The surface this binder covers is made of two helical stretches carrying both acidic and hydrophobic side chains, the target's leucine-rich C-terminal tail, and a neighboring patch of strands and loops. The target is a SUKH-4 family immunity protein from Micropruina sp., possibly just one domain of it.

Target sequence: MTDPTDAARVWGDPVRWPAGLVRDLGLTGRAAGVLVQVGLPDAAEPLFAAGPLRPVFSGPEAGAIQFGTDFGSRICVRPPDGEVVSVREDGGPIRRVNADLASFAEFLFRAASTLATFPQLDDDAIDRSVATLRQELLRIDSSAFADPDDWWALIFEQLRDGLL

Starting 75-residue minibinder: MIKKRFKRFLKEKIDFFGILSAEEFEKLEDKVPEELLEKFKKFENEARINGYKDEKYIEGLKKLLKEAVKELKKL

Folding the sequences together gives this model.
């Protein structure tokens, strides 16, 4: 419950998807609740942009459902359990993102909210904010940082290097 | 505001690959339009997320730096 103006600016009205579509694509339980009821930010630039639900028909993640993008990669959820993965458009190794879609949504809202404060902070304050964010995210879903090639691990390298 | 860390990072990549001389980079560093700097950030992020091989990375970085030099000559 930080700055209501920053929260409203960052989060706006969430994007939600129709319940029938989500069900027809094989998503149930907590994953469906996130897409239909909770929603995701329309855009959390530069981290994520929501888009239409699109099944992946071929390749190693055939059967996953794309719900967004990041720098040309596709952010997808695996039915029915809701594991989130990143699929490179031109091929290449799949990256794990989060154990479930609810964790992804929470990570995204916290990361986007943190990023929104950066214009008001100097470099030392940004570094402290990033460290605090990482600790919070580890408590929510530690599997997101298990491998240095995992998607969130790369995002935090990008934050460390001032790319975001 | 651009982090000092990002400027140091970019200089190290340019020096390592021998794309620009130190003199050319000094002229570029202070005068690059914000839009072009955002193109550098976007390219680096794309390269990391998509795992660009060295050849693709060097070619893309050189293209952006040549664009930057051209823009500076217009000013």
């Amino acid at each position: 419950m930080t700055d209501p103006t920053d929260a409203a600016r960052v989060w706006g009205d969430p994007v939600r998807w129709p319940a029938g579509l989500v069900r027809d694509l094989g998503l149930t339980g907590r994953a469906a609740g996130v897409l239909v009821q909770v929603g995701l930010p329309d855009a959390a630039e530069p981290l994520f942009a929501a888009g239409p639900l699109r099944p992946v028909f071929s390749g190693p993640e055939a059967g996953a459902i794309q719900f967004g993008t990041d720098f040309g990669s596709r952010i997808c959820v695996r039915p029915p359990d809701g594991e989130v993965v990143s699929v490179r458009e031109d091929g290449g190794p799949i990256r794990r993102v989060n154990a479930d879609l609810a964790s992804f949504a929470e990570f995204l809202f916290r990361a986007a909210s943190t990023l929104a404060t950066f214009p008001q902070l100097d470099d030392d304050a940004i570094d402290r904010s990033v460290a605090t964010l990482r600790q919070e995210l580890l408590r929510i879903d530690s599997s997101a940082f298990a491998d240095p090639d995992d998607w969130w691990a790369l995002i935090f390298e990008q934050l460390r290097d001032g790319l975001l | 505001m651009i982090k000092k860390r990002f400027k140091r990072f970019l200089k190290e990549k340019i020096d390592f690959f021998g794309i620009l001389s130190a003199e050319e980079f000094e002229k570029l560093e202070d005068k690059v339009p914000e839009e072009l700097l955002e193109k550098f950030k976007k390219f680096e992020n794309e390269a990391r997320i998509n795992g660009y091989k060295d050849e693709k990375y060097i070619e893309g970085l050189k293209k952006l730096l040549k664009e930057a030099v051209k823009e500076l000559k217009k000013l």

All structures and binding effects here were computed, and none was measured in a lab. The binder faced the target mainly with helices 1 and 3. Each variant was built on the baseline, meaning the best design up to that point, and compared with it.

The binder was first changed by K to W at position 4 and K to V at position 41, and predicted binding was impaired. K4 in helix 1 had only grazed the target's D123, while K41 in helix 3 had rested on its L163. The variant could not be placed reliably, and neither mutation could be blamed alone.

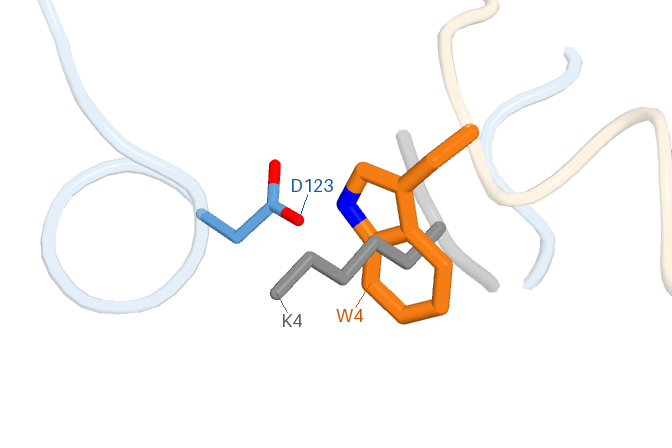
K to W at position 4 near the target's D123, overlaid on the earlier pose, with the old side chain gray, the new one orange and target residues blue. Here and below, any dashes link polar atoms that lie close in one sampled model; the text counts only contacts that most of the models share.

The effect of R to Q at position 5 on predicted binding was favorable. This helix 1 arginine had formed a salt bridge with the target's D127 and reached R160 and D161. Glutamine instead hydrogen-bonded to D127 and the backbone of D123. The binder shifted, letting its K4 pair with the target's D124, although its N45 lost some contacts. The shorter, neutral side chain may have let helix 1 sit better. This became the baseline.

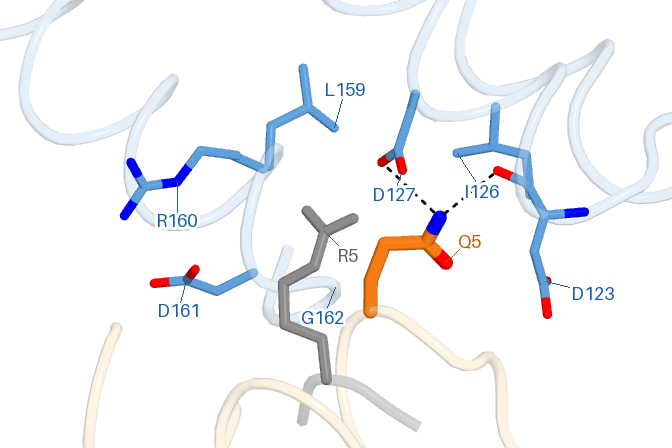
R to Q at position 5, with target residues including D123, I126 and D127.

With R to K at position 48, modelled binding deteriorated sharply. In helix 3, R48 had lain against the target's L154, I155 and Q158 and hydrogen-bonded to Q158. Lysine left no dependable binding arrangement despite keeping the charge, suggesting that arginine's reach and flat guanidinium group mattered.

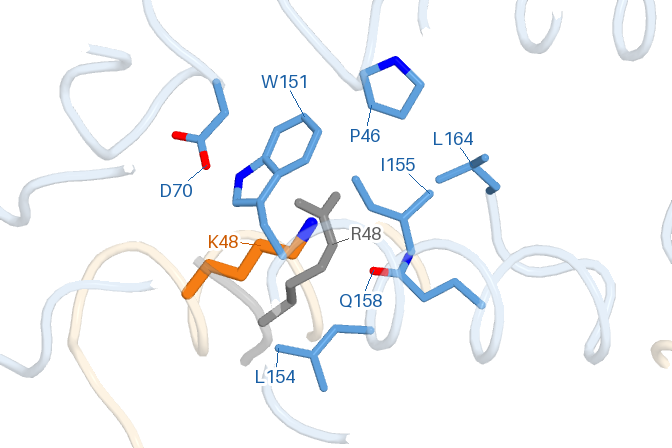
R to K at position 48, overlaid on the earlier pose, near the target's L154, I155 and Q158.

Carrying R to E at position 8, the predicted complex appeared far less stable. R8 in helix 1 had made a salt bridge to the target's D127 and a hydrogen bond to the R160 backbone. The variant's placement was uncertain, but a glutamate facing that aspartate would probably turn attraction into repulsion.

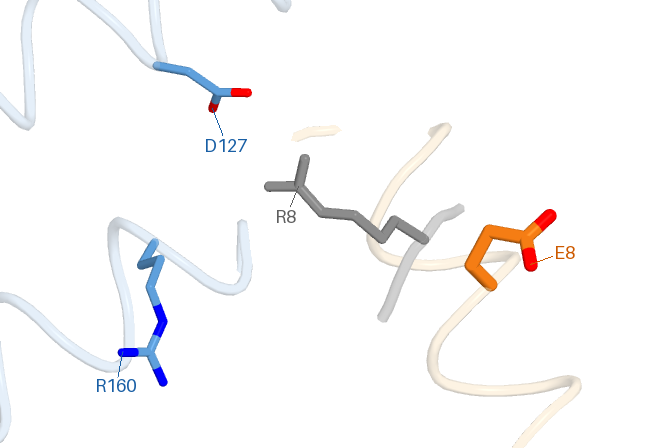
R to E at position 8, with the target's D127 and R160.

Changing K to L at position 41 greatly impaired predicted binding. The lysine had leaned on the target's L163, and with leucine no convincing complex emerged. Two leucines might seem natural partners, so the old contact did not explain this.

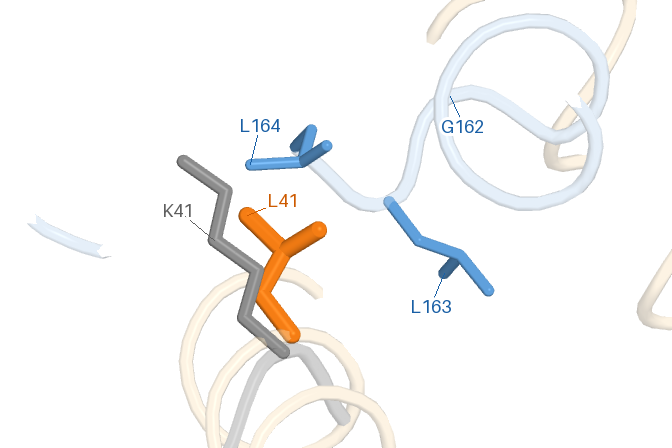
K to L at position 41, with the target's G162, L163 and L164.

The computed effect of F to Y at position 40 was strongly detrimental. This helix 3 phenylalanine had just brushed the target's L163, and the variant had no well-defined position. The added hydroxyl may have disturbed the binder's own packing, though such a slight contact gave little evidence.

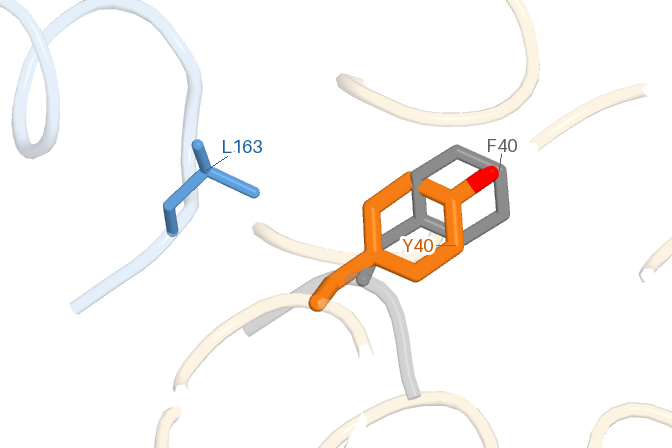
F to Y at position 40, beside the target's L163.

With K to E at position 3 and F to Q at position 9, predicted binding fell steeply. K3, in the binder's opening loop, had skimmed the target's L121, D123 and I126, while F9 in helix 1 had covered its D161 and L163. The model could not settle on a complex. Adding an acid near D123 or removing a ring from L163 could each have hurt.

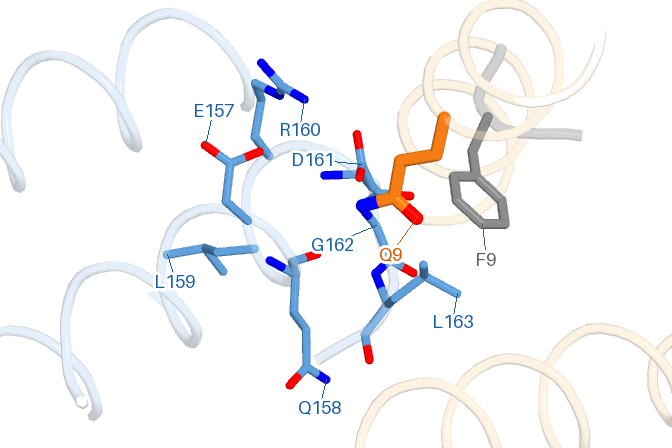
F to Q at position 9, overlaid on the earlier pose, near the target's D161 and L163.

Carrying K to R at position 4 and F to Y at position 9, the modelled complex appeared more stable. R4 kept lysine's contacts with the target's D123 and D124, adding a salt bridge to D127 and another hydrogen bond to the D123 backbone. Y9 lay on the target's D161 and L163, as phenylalanine had. Arginine's ability to span neighboring acids was a plausible cause, but the mutations were never separated. Both entered the baseline.

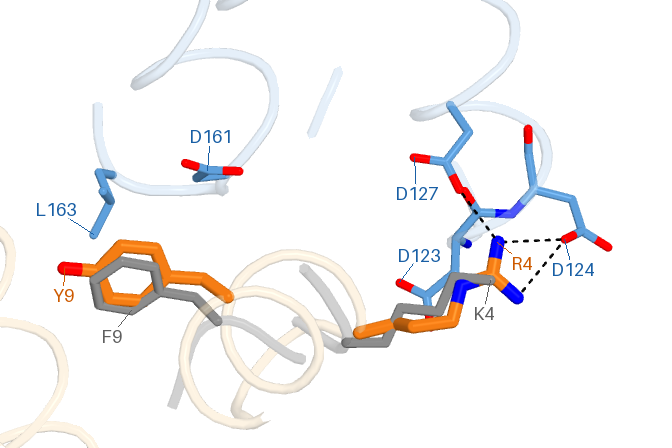
K to R at position 4 and F to Y at position 9, with the target's D123, D124, D127, D161 and L163.

The change of F to W at position 6 brought a large loss of predicted binding. F6 in helix 1 had packed against the target's L163. With tryptophan the binder found no clear seat, perhaps because the larger ring did not fit.

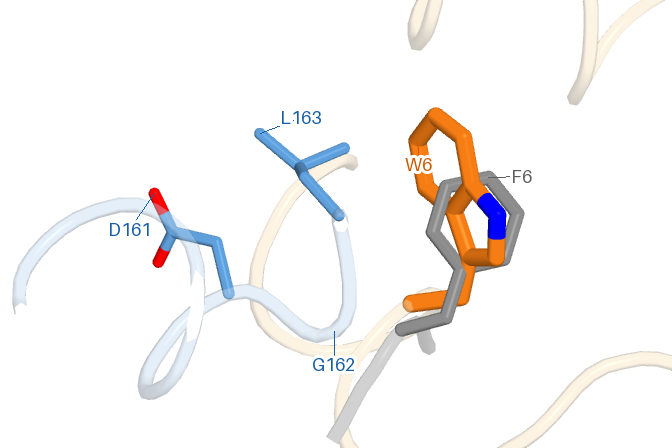
F to W at position 6, with the target's D161, G162 and L163.

The effect of Q to N at position 5 with E to P at position 44 was very detrimental in the prediction. Q5 had hydrogen-bonded to the target's D123 and D127 and touched I126. E44 in helix 3 had contacted the target's L163 and bonded to Q158 through its own backbone. No trustworthy structure resulted. Asparagine may have been too short, proline may have distorted the helix, or both.

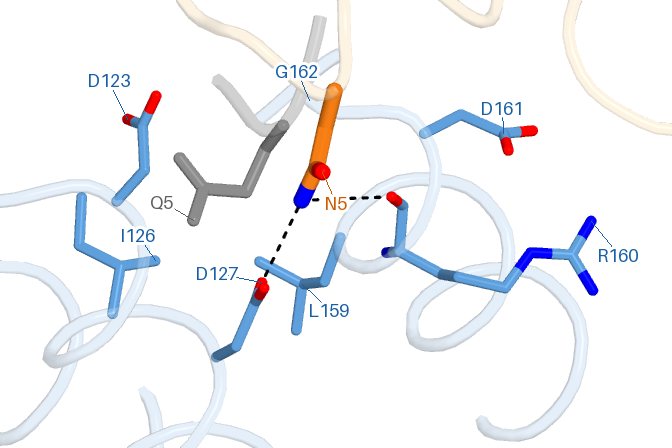
Q to N at position 5, with target residues including D123, I126 and D127.

When K to L at position 41 was tried on this newer baseline, predicted binding again deteriorated badly. This time there was a structure to inspect, and leucine touched the target's L164 as well as L163. Other contacts appeared too, but the binder's E44 lost its bond to the target's Q158, and its R48 left the target's I155. Extra hydrophobic contact may not have made up for disturbing helix 3.

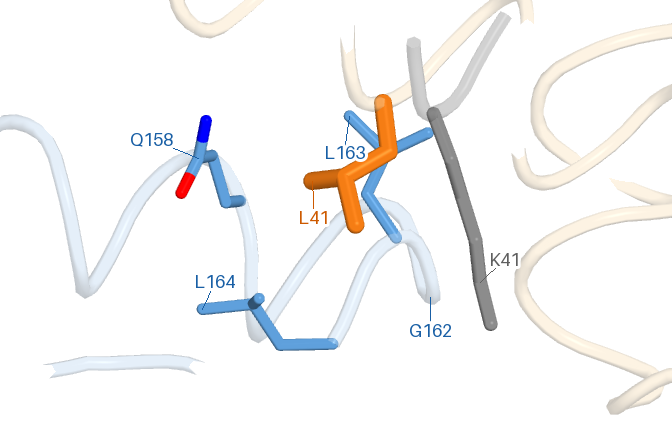
K to L at position 41, with the target's Q158, L163 and L164.

Carrying K to I at position 41 and N to E at position 50, the computed complex appeared much less stable. K41 had rested on the target's L163, and N50, late in helix 3, had made a backbone hydrogen bond to its R88. The new arrangement was unresolved. Isoleucine fit the pattern of aliphatic residues faring poorly at 41, but the glutamate could also have contributed.

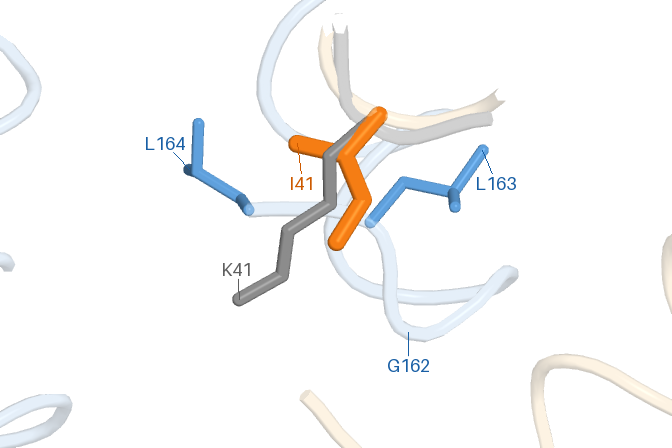
K to I at position 41, with the target's G162, L163 and L164.

Swapping K to I at position 3 severely weakened predicted binding. Lysine had lain against the target's I126, and the variant could not be positioned with any certainty. Both replacements tried here removed a positive charge near the target's acidic helix, which may have mattered.

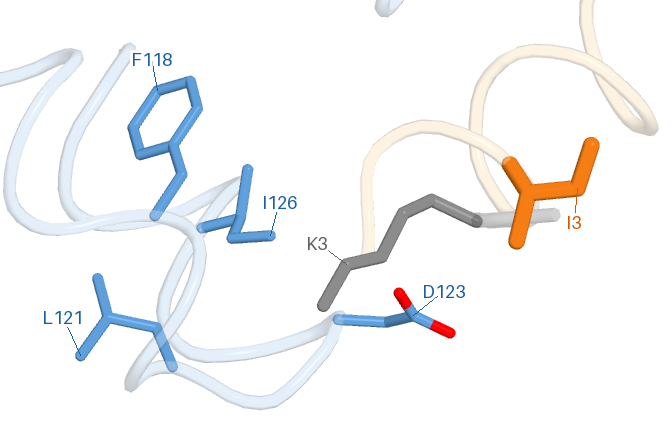
K to I at position 3, overlaid on the earlier pose, near the target's L121, D123 and I126.

The effect of E to S at position 44 on modelled binding was beneficial. Glutamate had bonded to the target's Q158 through the binder's backbone. Serine bonded to it through its side chain, packed against it and kept the L163 contact, while the binder's N45 regained a hydrogen bond to Q158. A small hydroxyl group probably suited this spot, and shedding a negative charge may also have helped. It was carried forward.

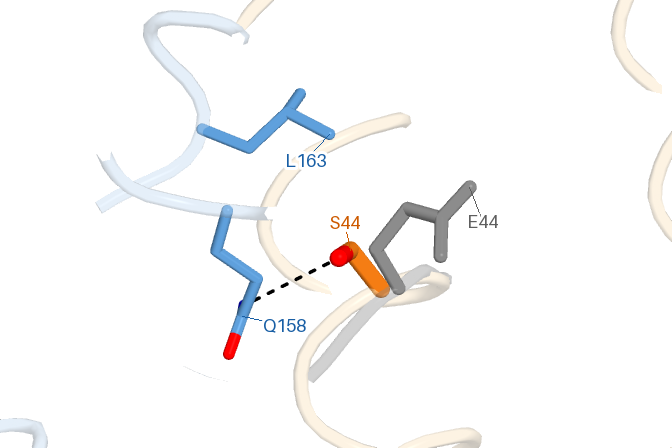
E to S at position 44, with the target's Q158 and L163.

With I to H at position 49, predicted binding held about steady. This helix 3 isoleucine had touched the target's G72. Histidine did too, adding a hydrogen bond to D70 and backbone bonds to R88 and R95, while the binder's R48 traded its bond to the target's R95 for one to P46. The extra polar contacts brought no net gain, so I49 stayed.

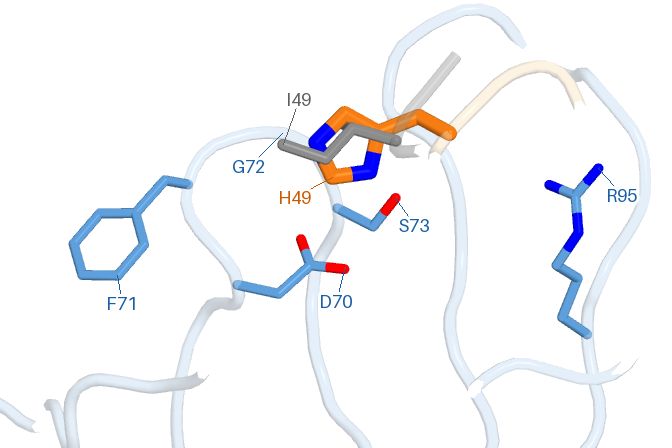
I to H at position 49, with target residues including D70, G72 and R95.

Carrying N to L at position 50, the predicted complex appeared more stable. The residue's backbone hydrogen bond moved from the target's R88 to R95. The binder's N45 gained packing on the target's P46 and F71, and its K41 reached L164, while its R48 gave up some contacts. Leucine made no side-chain contact of its own, so it may have acted by steadying or repositioning the end of helix 3. It was kept.

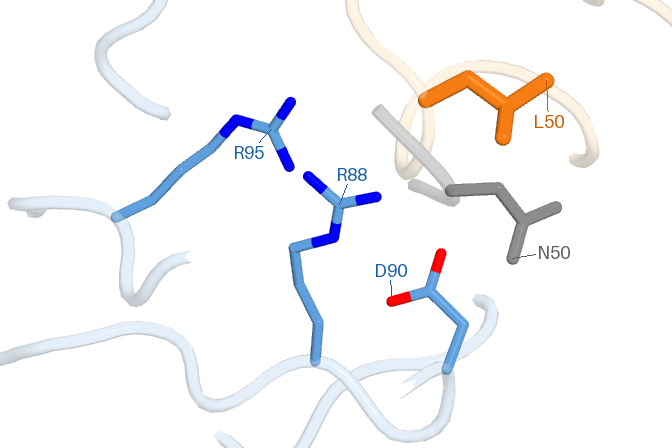
N to L at position 50, with the target's R88, D90 and R95.

That variant was the best overall, with a confidently modelled interface and far better predicted binding than the start. It carried R4, Q5, Y9, S44 and L50.

Final sequence: MIKRQFKRYLKEKIDFFGILSAEEFEKLEDKVPEELLEKFKKFSNEARILGYKDEKYIEGLKKLLKEAVKELKKL

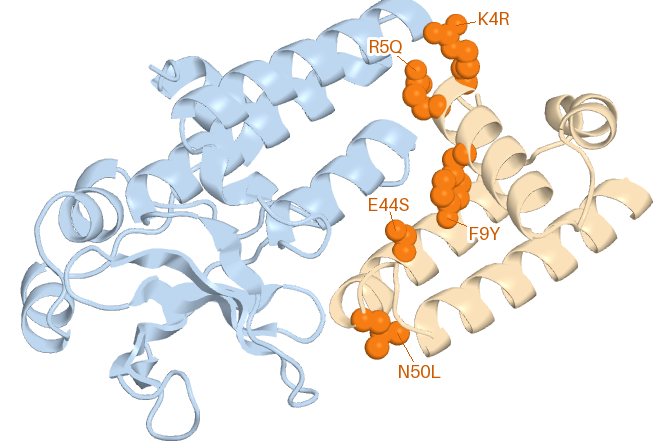
The final complex, with the target pale blue, the binder pale orange and side chains that differ from the start as orange spheres.

Against the target's acidic helix around D123, D124 and D127, the predictions favor positive side chains at binder positions 3, 4 and 8, with a neutral glutamine at 5. Around the target's L163 they favor phenylalanine at binder positions 6 and 40, an aromatic ring at 9 and lysine at 41. The target's Q158 is best served by a small serine at 44, alongside the binder's N45 and an arginine at 48 that also lies across the target's L154 and I155. Near the target's R88 and R95, where the hydrogen bonds come from the binder's backbone, position 49 accepts isoleucine or histidine, and 50 favors leucine.

The predictions argue against acids facing the acidic helix, larger rings at 6 or 40, aliphatic replacements for the lysines at 3 and 41, and lysine at 48. Proline at 44 is suspect too, though it was only tried alongside another mutation.